# Substitutions in a minibinder against a CHC2-type zinc finger protein

The target is a bacterial zinc finger CHC2-type domain-containing protein, and the binder is a helical minibinder of 77 residues. All structures and binding effects here are computed, not measured.

Target sequence: MSGTLSKQHLRELRNRIEIIPLIADVLEIITKTHDGRFRFMCPQCHDFDTAVNTDTNLARCFRCERNFNPIDMVMTVKRYSFMQAVRFLEPVLHRVVAHTENKDRIHSENHRTYA

Starting design: MESLEERWDRETEEKVREIYKKEGVLAALVWALSQQGPSAVAEYFGELQEYAPKEGVDLSDFDDPLVDVLRKVVRES

The two are predicted to dock like this:
């Protein structure tokens, strides 16, 4: 792993790792649905007065009045330093990048998807 | 009536607009980046210091999603 963090790398960690599966599947935070909307247990105050925004890839706790990007979520849930959270998320990002490239390769190759 | 998601969007835009009006574009940008988390502010720290002695900010240098809200506010001003 590089000893130098680039703005591009940090942006990818914040924006390409989808906040909902990070919360629900990777970090296994308790979640529920309220009126068809995703809610999670705030990792700081444990209240469900929360929301996510998939356009900005952020989560918010309205009780704490705090937004969380994926790095913030890991730091808070795991009690990690910034660098520990980055290292934790790198294999998660790798899986996202590998999955995306695999789909693009299959979709764009000579393979016929229509028979 | 208003969902948490709708309230979040409204309050974010209201806050960006308030800061822009009272303190200008650089202050609004710093606030918008702070809402993306500490790493977003730290990442742009050098660029933000460069803009401080100048009269304008080129928002095209910042592609984090909450800066789009600021672009909207500036465009409408």
């Amino acid at each position: 792993m590089s000893g130098t963090l680039s703005k591009q790398h940090l942006r990818e960690l914040r924006n390409r790792i989808e906040i909902i599966p990070l919360i629900a599947d990777v970090l296994e935070i308790i979640t529920k649905t309220h009126d068809g909307r995703f809610r999670f247990m705030c990792p700081q105050c444990h209240d469900f007065d929360t929301a996510v925004n998939t356009d900005t890839n952020l989560a918010r706790c309205f009780r704490c009045e705090r937004n969380f990007n994926p790095i913030d979520m890991v730091m808070t849930v795991k009690r990690y330093s910034f660098m520990q959270a980055v290292r934790f998320l790198e294999p998660v990002l790798h899986r996202v990048v590998a999955h995306t490239e695999n789909k693009d390769r299959i979709h764009s190759e000579n393979h016929r998807t229509y028979a | 009536m208003e969902s948490l998601e709708e309230r979040w969007d409204r309050e974010t835009e209201e806050k960006v607009r308030e800061i822009y009006k009272k303190e200008g574009v650089l202050a609004a940008l710093v606030w918008a980046l702070s809402q993306q988390g500490p790493s977003a502010v730290a990442e742009y720290f050098g660029e933000l210091q460069e803009y401080a002695p100048k009269e304008g900010v080129d928002l095209s240098d910042f592609d984090d999603p909450l800066v789009d809200v600021l672009r909207k506010v500036v465009r409408e001003s």

The binder's first helix lies against the target's strands. Binder Trp8 rests among target Ala51, Val52, Asn53, Leu58, Ala59, Arg60 and Phe62, while binder Glu5 forms salt bridges with target Arg37 and Arg39. From the second helix, Gln35 and Gln36 hydrogen bond to target Asn67 and Asn69.

The third helix presents Glu43, Tyr44 and Glu47 to a basic helical patch made of target Lys7, Arg11 and Arg14. In the fourth, Pro65 and Leu66 sit against target Thr56. Each variant is compared with its parent, the best design so far.

## 1. Leu4 to Trp and Glu5 to Trp

Swapped into the parent, Leu4 to Trp and Glu5 to Trp severely impair predicted binding. In the parent, Leu4 touches target Arg39 and Phe62, and Glu5 pairs with two arginines. The variant cannot be placed reliably, so its contacts are unknown, but added bulk and lost charge are plausible causes. The parent stays.

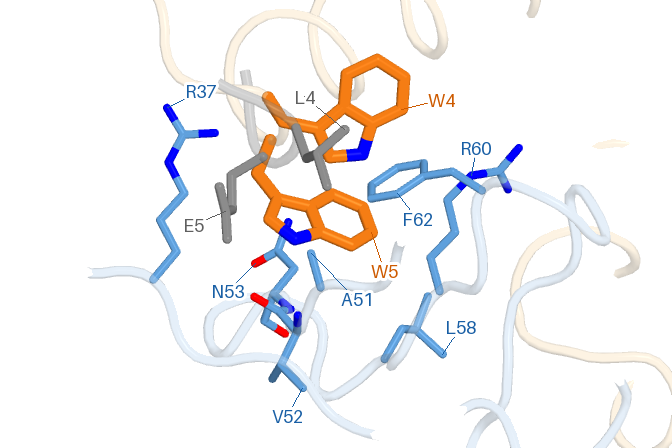
Leu4 to Trp and Glu5 to Trp near target Arg37, Ala51 and Phe62, with old side chains gray, new ones orange and target residues blue. In every panel, a dashed line is a polar contact in that particular model; the text counts only contacts that most of the models share.

## 2. Glu43 to Asp and Leu66 to Gln

The complex bearing Glu43 to Asp and Leu66 to Gln is predicted to be tighter than the parent's. The shorter Asp43 keeps the salt bridge to target Arg14, loses the one to Arg11, and touches Leu10 instead of Lys7. Gln66 meets target Thr56 and Leu58 as leucine does, and binder Pro38 gains contact with target Asp72. These shifts do not clearly explain the gain. Both substitutions carry forward.

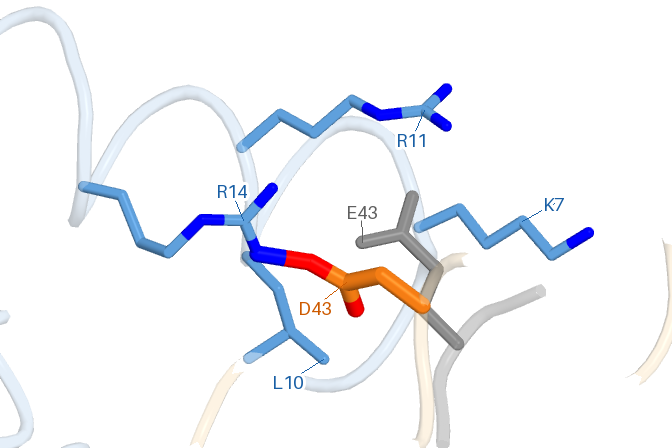
Glu43 to Asp beside target Lys7, Leu10, Arg11 and Arg14.

## 3. Trp8 to Tyr and Gly37 to Gln

In this binder, Trp8 to Tyr with Gly37 to Gln greatly reduces predicted binding. Tyr8 keeps target Arg60 and Phe62 and hydrogen bonds to Asn67, but gives up the rest of the tryptophan's site. In a loop, Gln37 adds hydrogen bonds to target Arg66 and Asp72, while binder Gln35 and Gln36 each lose one. New polar contacts apparently cannot offset these losses, and the parent is kept.

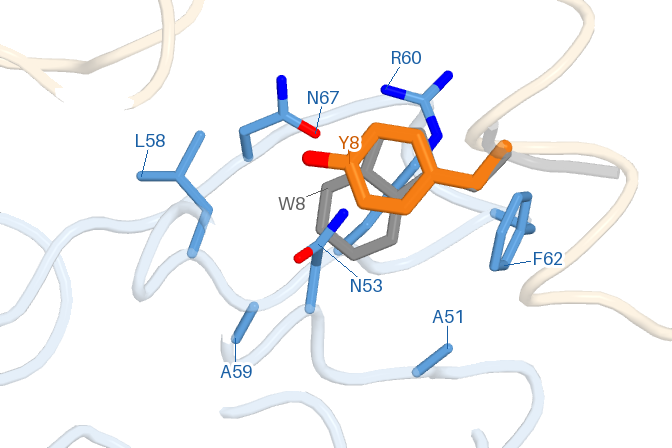
Trp8 to Tyr among target Ala51, Leu58, Arg60, Phe62 and Asn67.

## 4. Glu5 to Pro and Glu47 to Asp

Introduced into the parent, Glu5 to Pro and Glu47 to Asp sharply weaken computed binding. The parent's Glu5 pairs with target Arg37 and Arg39, and its Glu47 with target Lys7 and Arg11. No dependable bound arrangement emerges for the variant. Proline removes a charge and may disturb the first helix, and aspartate may fall short of its partners. Neither is retained.

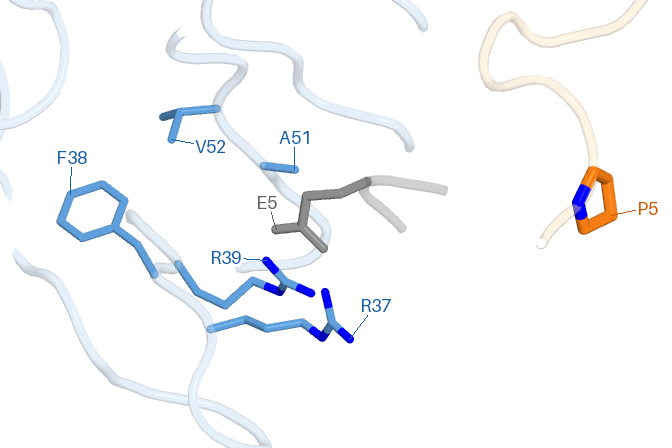
Glu5 to Pro, with the variant laid onto the parent's pose, near target Arg37, Arg39 and Ala51.

## 5. Leu4 to Asn and Ser39 to Leu

With Leu4 to Asn and Ser39 to Leu, the modelled complex is looser than the parent's. Asn4 keeps target Phe62, leaves Arg39, and hydrogen bonds to Asp49 and the Thr50 backbone. In the third helix, Leu39 still touches target Phe82 but lacks serine's hydrogen bonds to Asn69 and Asp72 and its contact with Ile71. Those losses may outweigh the new bonds. The parent stands.

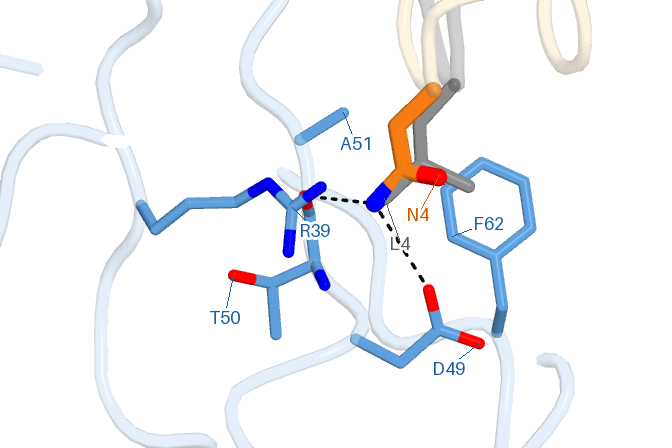
Leu4 to Asn beside target Arg39, Asp49, Thr50 and Phe62.

## 6. Asp43 to Ala and Pro65 to Phe

Here, Asp43 to Ala with Pro65 to Phe reduces predicted binding. Ala43 touches target Lys7 in place of Leu10 and cannot form the salt bridge to Arg14. Phe65 keeps proline's contacts with target Asn15 and Thr56 and adds Asp55. Removing an acid from the basic patch is a likely cost, though the phenylalanine may also contribute. Both are dropped.

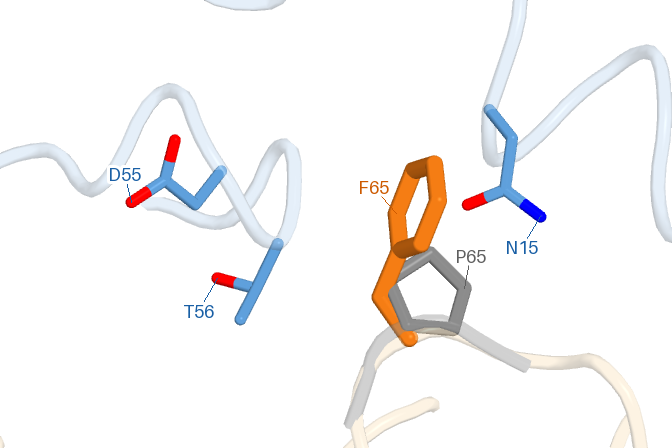
Pro65 to Phe near target Asn15, Asp55 and Thr56.

## 7. Pro53 to Glu and Gln66 to Leu

Placed in the parent, Pro53 to Glu and Gln66 to Leu boost predicted binding. Binder position 53, in the third helix, has no persistent target contact before or after. The restored Leu66 lies on target Thr56 and Leu58, like the glutamine. Elsewhere, binder Asp43 adds target Lys7 and a salt bridge to Arg11, and binder Gln36 bonds to the target's Thr56 backbone, while binder Ser39 loses hydrogen bonds.

Glutamate may suit the helix better than proline, and leucine may better match the nonpolar target Leu58, but the effects are not separated. This variant becomes the parent.

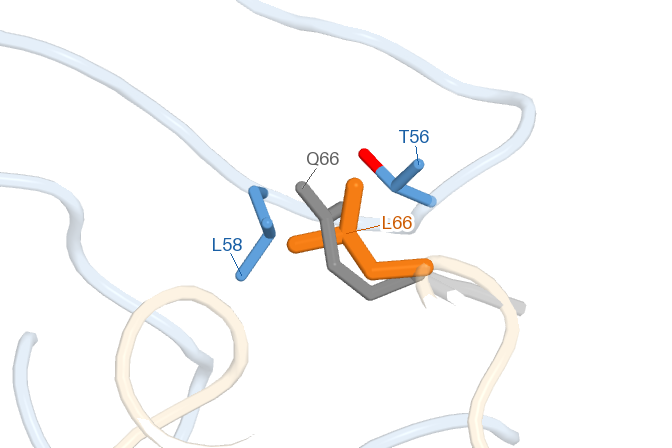
Gln66 to Leu against target Thr56 and Leu58.

## 8. Trp8 to Phe and Gln36 to Leu

The complex carrying Trp8 to Phe and Gln36 to Leu is expected to be much looser than the parent's. Phe8 covers much of the tryptophan's site but misses target Ala51 and Ala59. Leu36 keeps its backbone bond to target Asn69 and loses the side-chain bond to Thr56. A smaller ring and a missing amide could both matter. The parent is unchanged.

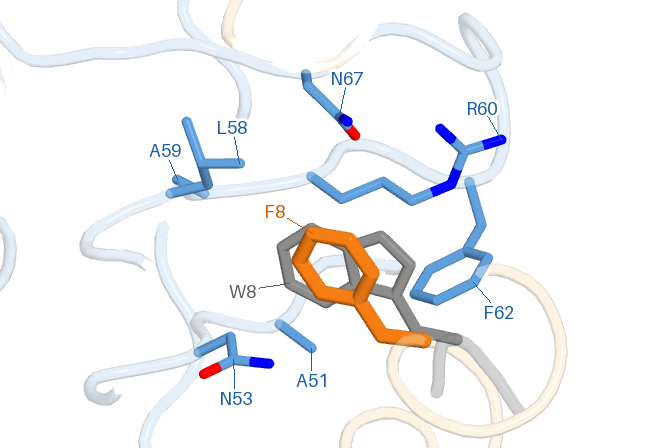
Trp8 to Phe among target Ala51, Asn53, Ala59, Arg60 and Phe62.

## 9. Arg7 to Ala and Pro65 to Ser

In this design, Arg7 to Ala with Pro65 to Ser strongly reduces computed binding. Binder Arg7 only grazes target Phe62, and alanine makes no lasting contact. Ser65 skims target Asp55 and Thr56, whereas proline rests on Asn15 and Thr56. Binder Tyr44 also stops packing against target Arg11. Proline's ring may supply both contact and rigidity to the fourth helix. Neither substitution is kept.

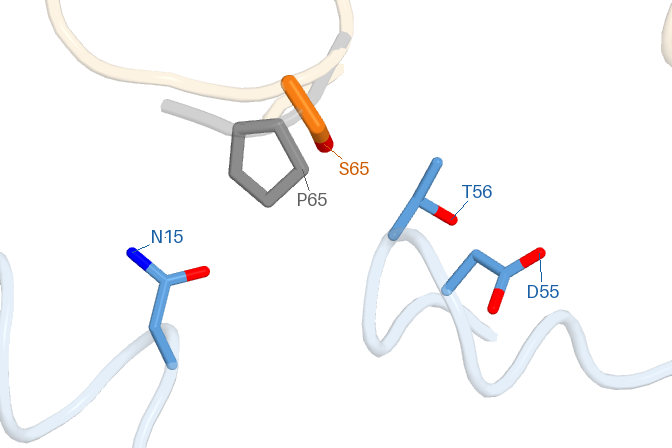
Pro65 to Ser near target Asn15, Asp55 and Thr56.

## 10. Leu4 to Phe and Tyr44 to Phe

Swapped into the parent, Leu4 to Phe and Tyr44 to Phe greatly impair modelled binding. Phe4 reaches target Arg39 and Asp49 as well as Phe62. Without the hydroxyl, Phe44 loses the hydrogen bond to target Arg11 and lies against Arg14 instead. Binder Gln36 also loses its bond to target Thr56. These polar links may be worth more than the added packing. The parent remains.

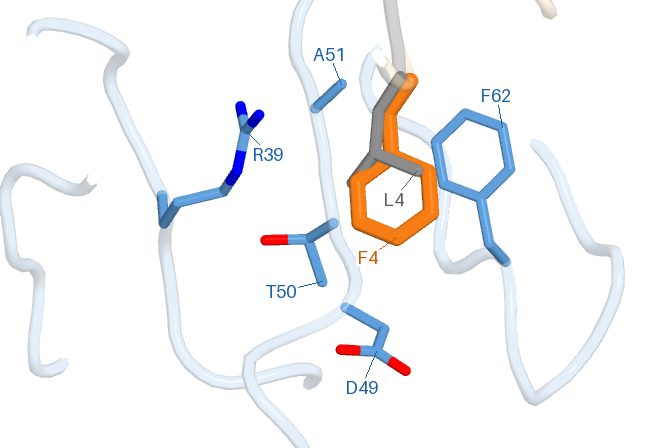
Leu4 to Phe beside target Arg39, Asp49 and Phe62.

## 11. Glu5 to Leu and Gln36 to Leu

With Glu5 to Leu and Gln36 to Leu, the predicted complex is far looser than the parent's. Leu5 touches target Asn53, giving up Ala51 and the salt bridges to Arg37 and Arg39. Leu36 again cannot bond to the target's Thr56 backbone. Both sites appear to favor polar side chains, though neither is tested alone. The variant is set aside.

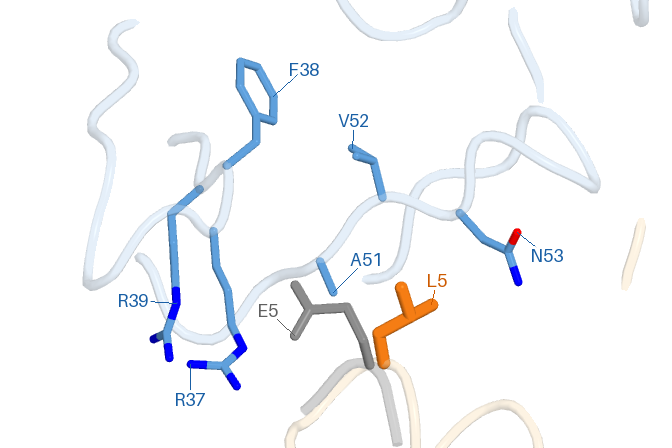
Glu5 to Leu near target Arg37, Arg39, Ala51 and Asn53.

## 12. Glu5 to Met and Arg7 to Lys

In this binder, Glu5 to Met with Arg7 to Lys sharply lowers predicted binding. Met5, like leucine, leaves the target's arginine pair for Asn53, and binder Lys7 loses arginine's faint contact with target Phe62. Binder Ser3 parts from target Arg37, and binder Asp43 from target Arg11. The missing negative charge at position 5 is again a likely cause. The parent stays.

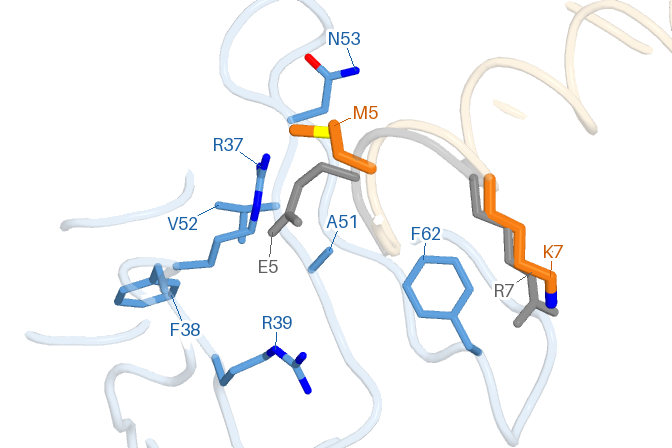
Glu5 to Met and Arg7 to Lys near target Arg37, Arg39, Asn53 and Phe62.

## 13. Pro38 to Glu and Pro65 to Glu

Introduced into the parent, Pro38 to Glu and Pro65 to Glu severely weaken computed binding. In the third helix, Glu38 trades a glancing contact with target Asp72 for a salt bridge to Arg66. Glu65, however, comes away from target Asn15 and Thr56, and its neighbors Asp64 and Leu66 lose target Asn15 and Leu58, respectively. The new bridge seems unable to compensate. Neither substitution carries forward.

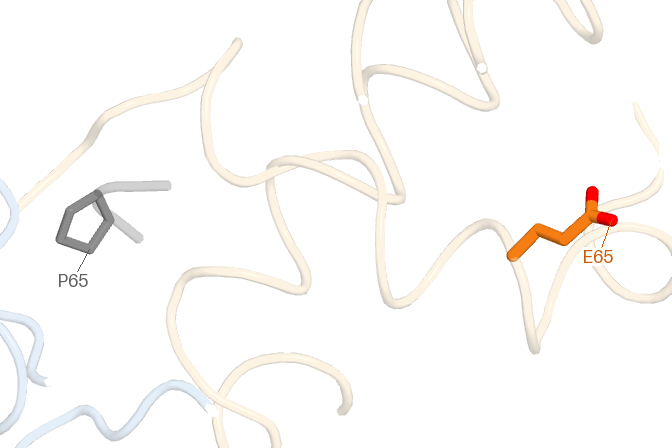
Pro65 to Glu, with the parent laid onto the variant's pose and no target residue close enough to draw.

## 14. Ser3 to Asp and Leu4 to Asp

The complex bearing Ser3 to Asp and Leu4 to Asp is predicted to be looser than the parent's. Just before the first helix, Asp3 turns a contact with target Arg37 into a salt bridge. Asp4 still touches target Phe62 but sits near Asp49, where like charges probably repel. Binder Glu5 and Asp43 also lose their bridges to target Arg39 and Arg11, respectively. The parent is kept.

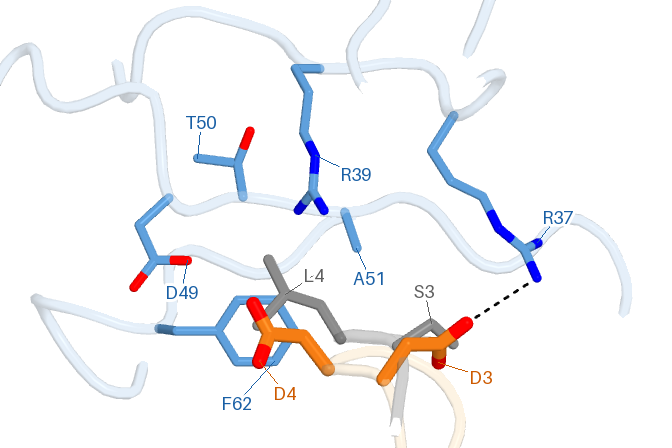
Ser3 to Asp and Leu4 to Asp near target Arg37, Arg39, Asp49 and Phe62.

## 15. Leu26 to Ala and Ala40 to Ser

Here, Leu26 to Ala with Ala40 to Ser greatly reduces modelled binding. Position 26, in the binder's second helix, has no stable target contact either way. Ala40 rests on target Arg14, whereas serine only brushes Arg14 and Asn69. Binder Gln36, Asp64 and Leu66 lose contacts too, so trimming Leu26 might disturb the binder's own packing, though the contacts cannot establish that. Both are dropped.

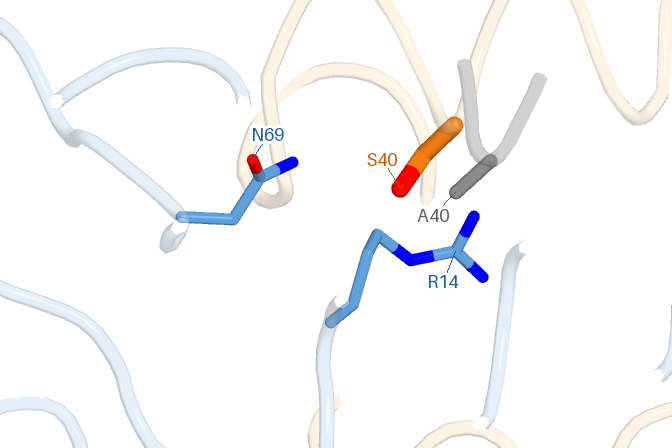
Ala40 to Ser near target Arg14 and Asn69.

## 16. Leu4 to Ala and Leu66 to Val

Placed in the parent, Leu4 to Ala and Leu66 to Val strongly impair predicted binding. Ala4 still meets target Phe62, while Val66 keeps target Thr56 but no longer reaches Leu58. Binder Gln36 loses its bond to target Thr56. Both smaller side chains probably bury less nonpolar surface. The parent stands.

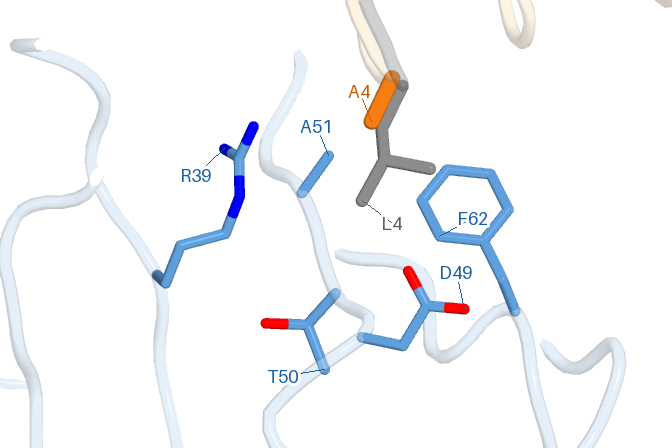
Leu4 to Ala near target Arg39, Asp49 and Phe62.

## What the target wants

The best design is variant 7, predicted to bind far better than the start. It carries Glu43 to Asp and Pro53 to Glu, with position 66 back at leucine.

Final design: MESLEERWDRETEEKVREIYKKEGVLAALVWALSQQGPSAVADYFGELQEYAEKEGVDLSDFDDPLVDVLRKVVRES

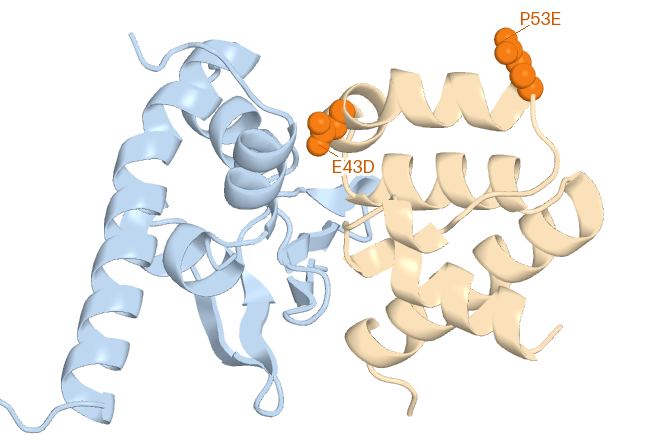
The final complex, with the target pale blue, the binder pale orange, and Glu43 to Asp and Pro53 to Glu as orange spheres.

Every variant pairs two substitutions, so preferences at single positions are inferences. Against the target's strands, the predictions favor the broad ring of binder Trp8, an acid at position 5 for target Arg37 and Arg39, and a medium nonpolar leucine at position 4. At the basic patch, they favor binder Asp43, the hydroxyl-bearing Tyr44 and the small Ala40. Around target Thr56 and Leu58, they favor the amide of binder Gln36, the ring of Pro65 and the reach of Leu66. Binder Glu53 may help indirectly, through its helix.

The predictions argue against smaller aromatics at binder position 8, uncharged residues at 5 or 43, an acid beside target Asp49, and replacing binder Pro65. They favor preserving these established contacts over trading them for a new hydrogen bond or salt bridge.